# Fitting a nanobody to an arsenical resistance operon repressor

The site on this target, the arsenical resistance operon repressor from Megamonas, mixes aromatic and aliphatic side chains with charged and polar ones on a mostly helical surface. A binder has to cover the greasy parts while leaving the polar groups with either water or a new partner.

Target sequence, possibly one domain of the protein: MEKIIYIKIFKALSDETRLNILQEIAIHEEICVCKLMEKFTIAQSKLSYHLKLLLEASLINVKSKGKWNFYSINMETLQNVLSENMIKTLFDK

Starting nanobody (VHH): EVQLVESGGGLVQPGGSLTLSCAASGFTFSDYGFAWYRQAPGKKRELVAGILIRDIFLYMDSVKGRFTISRDNAKNSVYLQMNSLRAEDTAVYYCAAPRGSELDEVDYWGQGTLVTVSS

The predicted pose of the binder on its target:
């Protein structure tokens, strides 16, 4: 794992709203950005910014299905940097 | 004004242990995550361990199982317990707190404490 990615992961996980977005993605295995917009009452540009930071930290994956983007958890990254107990804590509301 | 003050560095033999301390003041301690960074001469700064909001712990691979980050909210302090020290752990260790959620925002940093692992 590149050393710079730990800094990105630490900063990406340092925001309550971003953690809530990550948790929502985890619940659904795969979730459309449109459903994230419905769940969170924040501006679309702000949601896109949070998703960008999570992507840059390799904490989520994105797939295009037609015209829509779908997001899912990157468990490999999480398992490399967090213990199983911490991953459970991260996703337990 | 926000201050982070590290202490506990020193000379230790390989296989030894040290506890680093970081005293924080000037902000609401319990609202922040904290991290220990280190920088060896001629090398880039690296994150060693972090304690995030919601008390989630993060460790880089080379220190997993050897180092433990913790915090004491009553003392406004963050600790790094370093066990099974190796020569490669020799560095200046810095305590830091994220100022905000943005990657380009300036973090709060301490002045550093030197750890030397040598026989």
């Amino acid at each position: 794992m590149e050393k710079i990615i730990y800094i990105k992961i630490f900063k990406a996980l340092s925001d309550e709203t971003r953690l809530n977005i990550l948790q929502e993605i985890a619940i659904h295995e795969e979730i459309c950005v449109c459903k994230l917009m419905e769940k969170f009452t924040i501006a679309q540009s702000k949601l896109s910014y949070h998703l960008k930071l999570l992507l840059e930290a390799s904490l989520i994956n994105v797939k295009s299905k037609g015209k829509w983007n779908f997001y899912s958890i990157n468990m490999e990254t999480l398992q490399n940097v967090l213990s199983e107990n911490m991953i459970k804590t991260l996703f337990d509301k | 004004e926000v201050q982070l003050v590290e202490s506990g560095g020193g000379l230790v033999q390989p296989g030894g242990s040290l506890t680093l301390s970081c005293a924080a003041s000037g902000f609401t301690f319990s609202d922040y995550g904290f991290a220990w960074y280190r920088q060896a001469p001629g090398k880039k700064r690296e994150l060693v361990a972090g304690i995030l909001i919601r008390d989630i712990f993060l460790y880089m691979d080379s220190v997993k199982g050897r180092f433990t980050i913790s915090r004491d909210n009553a003392k406004n302090s963050v600790y790094l317990q370093m066990n099974s020290l190796r020569a490669e752990d020799t560095a200046v260790y810095y305590c830091a707190a994220p100022r905000g959620s943005e990657l380009d925002e300036v973090d709060y940093w301490g002045q550093g404490t030197l750890v030397t692992v040598s026989s």

Every structure and outcome here is computational, predicted by a model and not measured in an assay. Each variant is compared with the baseline, the best design so far. Residues are numbered sequentially along each chain, and every change is in the binder.

## F34M and I53P

F34 in CDR1 grazes target F10, while I53 in CDR2 lies against target S14, D15, E16 and L19. With F34M and I53P, the variant ranks higher and becomes the baseline.

M34 remains marginal, and P53 keeps its predecessor's contacts except E16. Binder D31 and G33 gain backbone-to-backbone hydrogen bonds with target E16 and S14, and binder Y32 meets target D15, though some packing on target I7, F10 and L82 is lost. Compact proline may let CDR1 settle closer, but neither change can be credited alone.

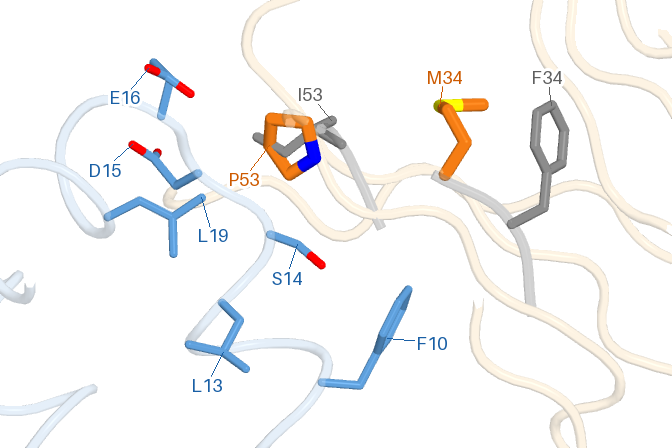
I53P and F34M near target F10 and S14 to E16, with old side chains gray, new ones orange and target residues blue. In every panel, a dashed line is a polar contact in that particular model; only those that persist from model to model count as bonds in the text.

## D104N

D104N neutralizes a CDR3 aspartate that only brushes target Y49. The predicted loss is large. The model cannot place the variant reliably, which so faint a contact does not explain.

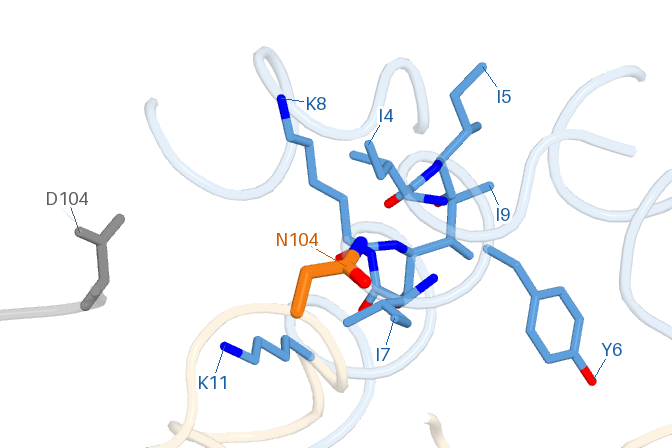
D104N laid onto the earlier pose, with target Y6, I7, K8 and K11.

## R54F

R54F replaces a CDR2 arginine that forms a salt bridge with target E16, rests on L19 and hydrogen-bonds to N20, Q23 and the L90 backbone. This variant ranks far lower, and its placement is uncertain. Phenylalanine has neither a charge nor side-chain hydrogen-bond donors, so it probably leaves that polar network unsatisfied.

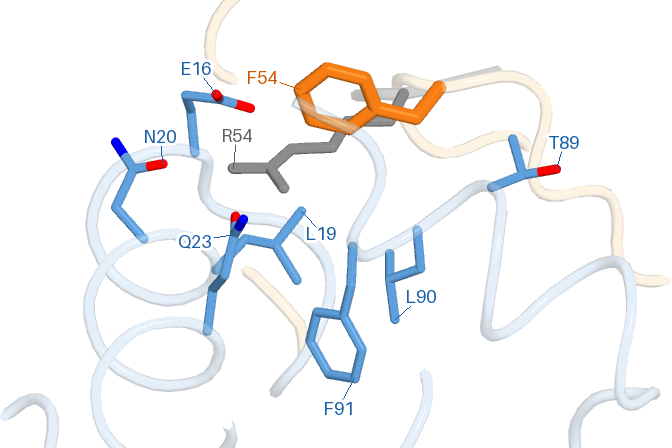
R54F laid onto the earlier pose, with target E16, L19, N20 and Q23.

## L58N

L58 in CDR2 sits against target F10. L58N brings a large predicted loss, and no dependable binding geometry emerges. Asparagine is close to leucine in size, so the likely problem is a polar amide against a hydrophobic patch.

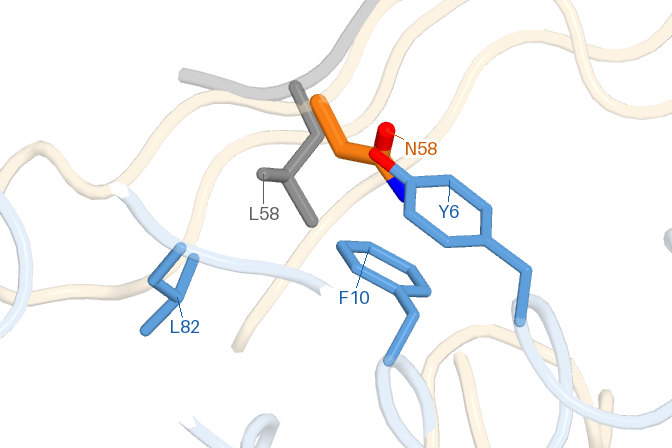
L58N laid onto the earlier pose, with target Y6, F10 and L82.

## F57Y and D104I

F57Y adds a hydroxyl to a CDR2 ring that skims target M86, and D104I replaces the aspartate near target Y49. Together they rank lower. Y57 makes fuller contact with M86, while I104 stays at the fringe of Y49. These contacts do not explain the loss, and either change could be responsible.

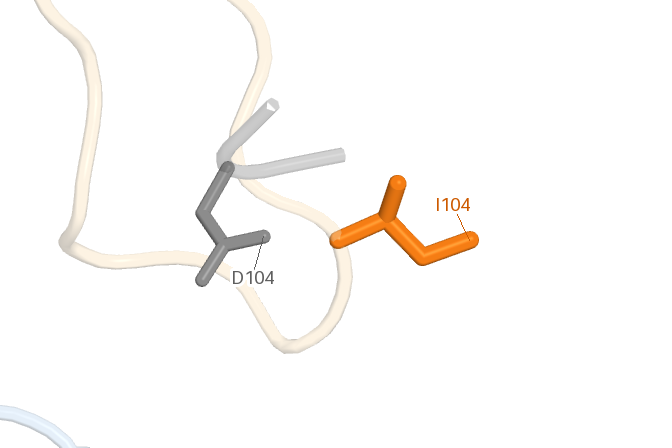
D104I, with the old binder laid onto the new pose and no target residue close enough to draw.

## F57P

F57P puts proline in place of the same ring beside target M86. The result is a large predicted gain, and the change joins the baseline.

P57 still hardly reaches M86. Elsewhere, binder M60 gains contact with target K3, and binder L52 loses contact with target S14. Because proline restricts the backbone, the benefit may lie in the shape of CDR2 more than in any direct interaction.

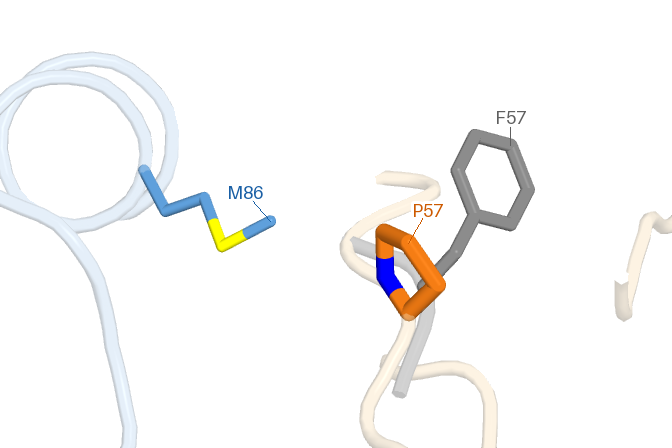
F57P beside target M86.

## R54L and S101Y

In this baseline, R54 pairs with target E16, hydrogen-bonds to N20 and the L90 backbone, and lies along L19, L90 and K93. Binder S101 in CDR3 just reaches target Y49. Combining R54L with S101Y gives a predicted loss.

L54 retains only target L19 and L90, and Y101 leans on target Y49. Binder D31 also ends up near the like charge of target E16. Losing arginine's polar bonds is a plausible cause, as with R54F, though the changes are not separated.

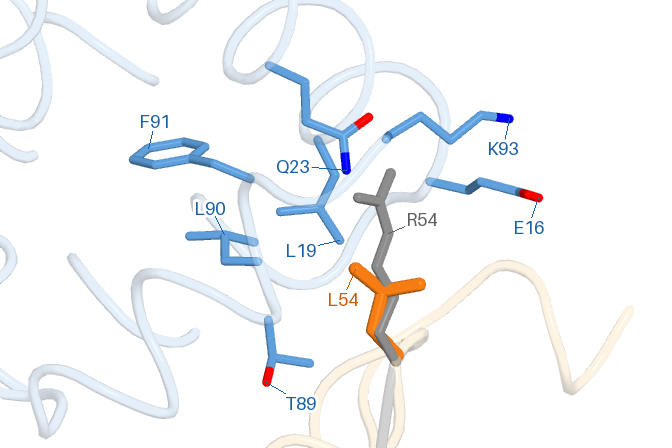
R54L with target E16, L19, Q23 and L90.

## I56L and D104N

I56L moves the branch point of a CDR2 side chain touching target M86, T89 and L90, while D104N alters a residue that now has no consistent partner. The variant ranks far lower and cannot be placed with confidence. D104N alone does similar damage on the earlier baseline, so little can be concluded about leucine.

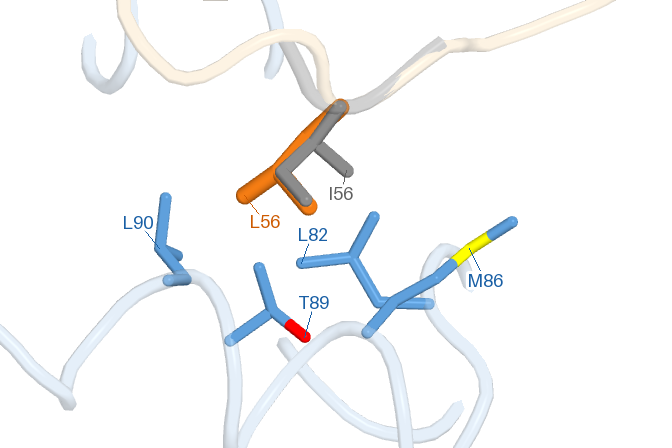
I56L laid onto the earlier pose, with target L82, M86, T89 and L90.

## P53L

P53L replaces the proline nestled against target S14, D15 and L19. A large predicted loss follows. L53 trades target S14 for E16, and neighboring binder R54 loses its contact with target L19 and its hydrogen bonds to N20 and the L90 backbone. The bulkier residue appears to displace the arginine.

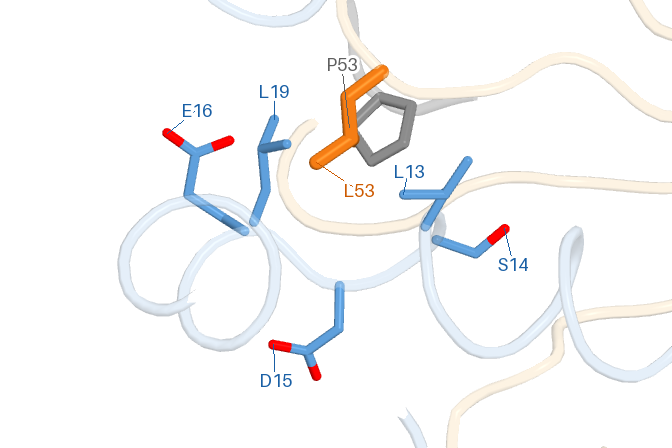
P53L with target S14, D15, E16 and L19.

## P53L and S101K

Here P53L, at the contact with target S14, D15 and L19, comes with S101K, at the edge of target Y49. The pair ranks far below the baseline.

L53 touches only target E16 and L19, and K101 finds no lasting partner. Binder R54 gains target T89 but loses L19 and N20, and the salt bridge from binder D107 to target K11 breaks. Given its effect alone, leucine could account for much of the loss.

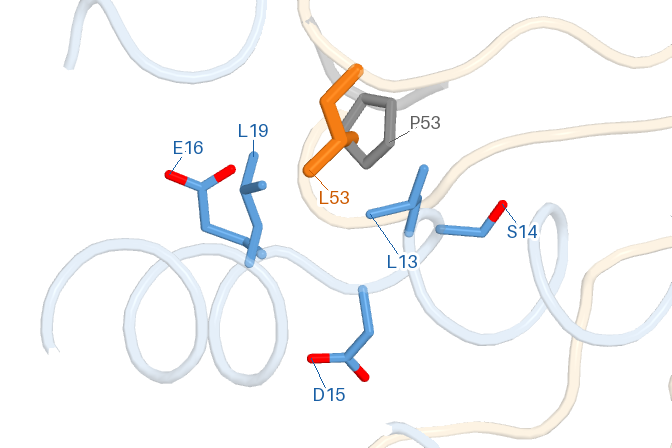
P53L in the paired variant, with target L13 to E16 and L19.

## A35V

A35V enlarges a CDR1 side chain resting on target F10, and it ranks lower. V35 keeps that contact, but CDR3 rearranges its interactions: binder P98 and D107 lose target K11, while the backbone of binder E102 gains a hydrogen bond to target Y49. Extra bulk over F10 may shift how the binder sits.

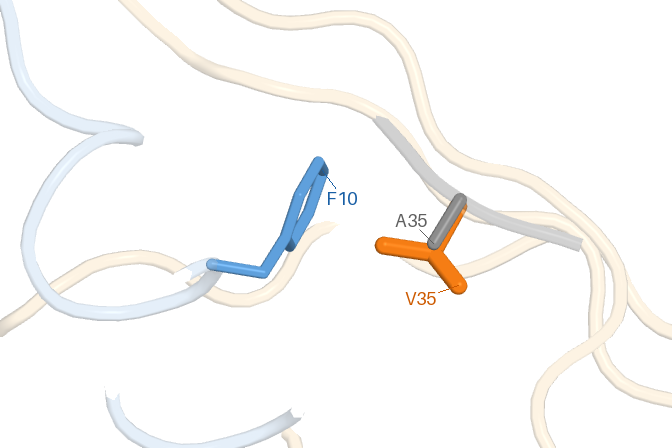
A35V beside target F10.

## G50N and L52Y

In CDR2, G50 lightly contacts target F10, and L52 covers target F10 and L13. G50N with L52Y produces a large predicted loss, leaving the complex poorly defined. Both changes add volume near F10, so crowding by either is a reasonable guess.

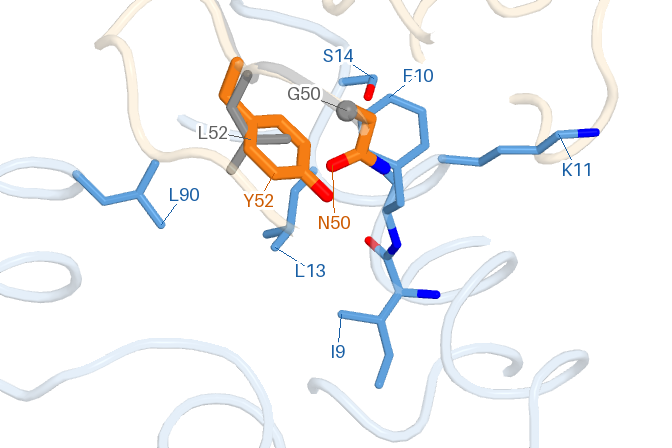
G50N and L52Y laid onto the earlier pose, with target F10, L13 and S14.

## Y32F and L52W

Y32F removes the hydroxyl from a CDR1 ring against target D15, and L52W enlarges the leucine on target F10 and L13. This variant ranks far lower.

F32 still meets D15. W52 keeps the leucine's partners, adds target S14 and L82, and hydrogen-bonds to the F10 backbone, while binder P53 loses target D15. More contact need not mean a better fit: tryptophan may distort the loop, although the missing hydroxyl could also matter.

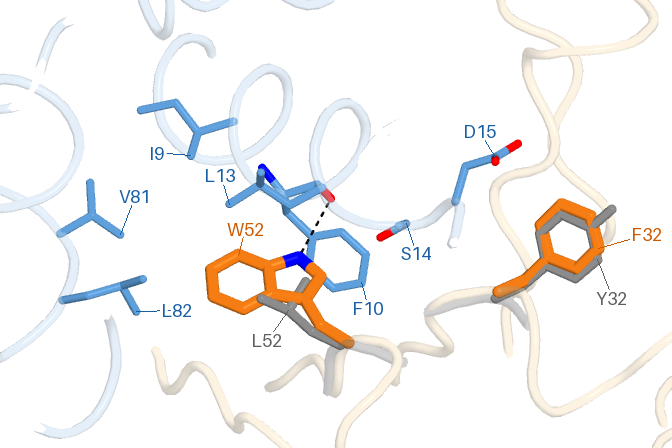
L52W and Y32F with target F10, L13, S14, D15 and L82.

## P53F and D104G

P53F replaces the proline against target S14, D15 and L19, and D104G removes a side chain with no regular target contact. The predicted loss is large, with no trustworthy placement. Excess bulk at 53 would agree with P53L, but glycine might also loosen CDR3.

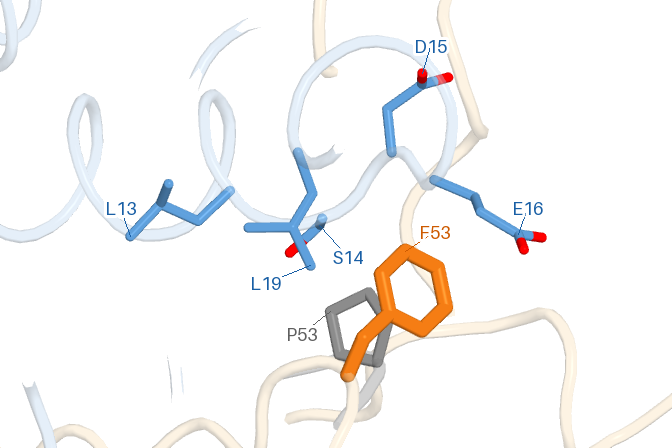
P53F laid onto the earlier pose, with target S14, D15, E16 and L19.

## G100I

G100I adds a branched side chain at a CDR3 position that makes no sustained contact with the target. It ranks higher and is carried forward. I100 has no stable partner either, so contacts do not explain the gain. Replacing flexible glycine may steady the loop.

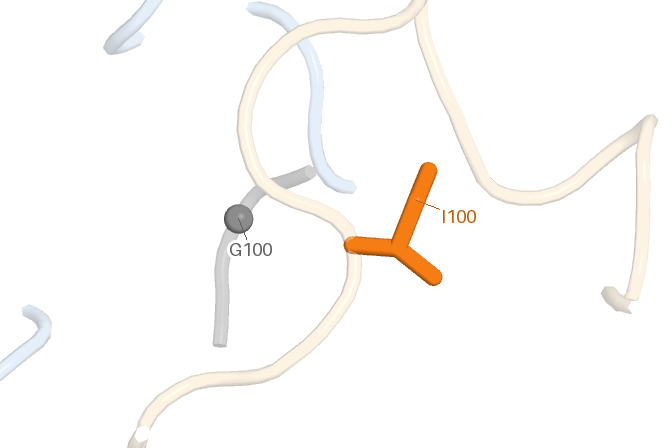
G100I, with the old binder laid onto the new pose and no target residue close enough to draw.

## D107Y

D107Y replaces the CDR3 aspartate that forms a salt bridge with target K11. The outcome is a predicted loss. Y107 lies against K11 and binder E105 takes over the salt bridge, but binder P98 loses K11 and binder R54 loses its packing against target L90. The substitute pairing apparently does not make up for the original arrangement.

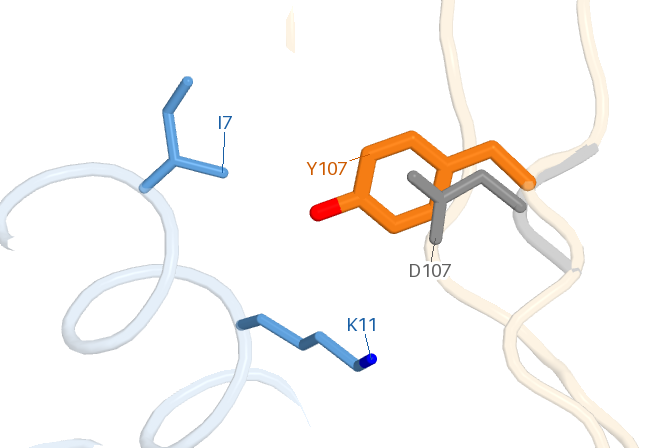
D107Y with target I7 and K11.

## The design with F34M, I53P, F57P and G100I

The best design carries these four changes and ranks far higher than the start, with a confidently predicted interface.

Its sequence: EVQLVESGGGLVQPGGSLTLSCAASGFTFSDYGMAWYRQAPGKKRELVAGILPRDIPLYMDSVKGRFTISRDNAKNSVYLQMNSLRAEDTAVYYCAAPRISELDEVDYWGQGTLVTVSS

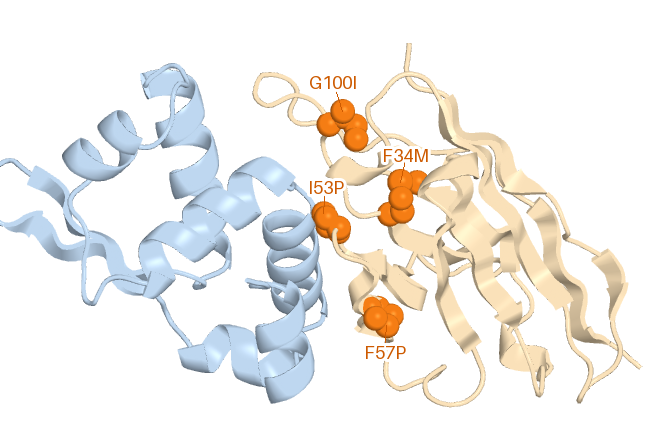
The whole final complex, with the target pale blue, the binder pale orange and side chains that differ from the start as orange spheres.

## What this target wants from a binder

The predictions favor modest hydrophobic side chains around target F10, supplied by binder A35, L52 and L58. Binder L47 and M60 extend this cover over target Y6, and binder I56 reaches target M86 and T89. Variants with more bulk at 35, 50 or 52, or an amide at 58, rank lower.

Around that core, the modelled interface pairs opposite charges: binder R54 with target E16, binder D107 with target K11, and binder E46 with target K3. Arginine probably suits position 54 because it also hydrogen-bonds to target N20, Q23 and the L90 backbone. Beside it, proline is preferred to larger residues at 53, where the nearby CDR1 backbone bonds to target S14 and E16.

Positions with little direct contact also count, possibly through loop shape. The predictions favor proline at 57, isoleucine at 100 and keeping aspartate at 104, and they disfavor gaining contact area at the expense of existing salt bridges and hydrogen bonds.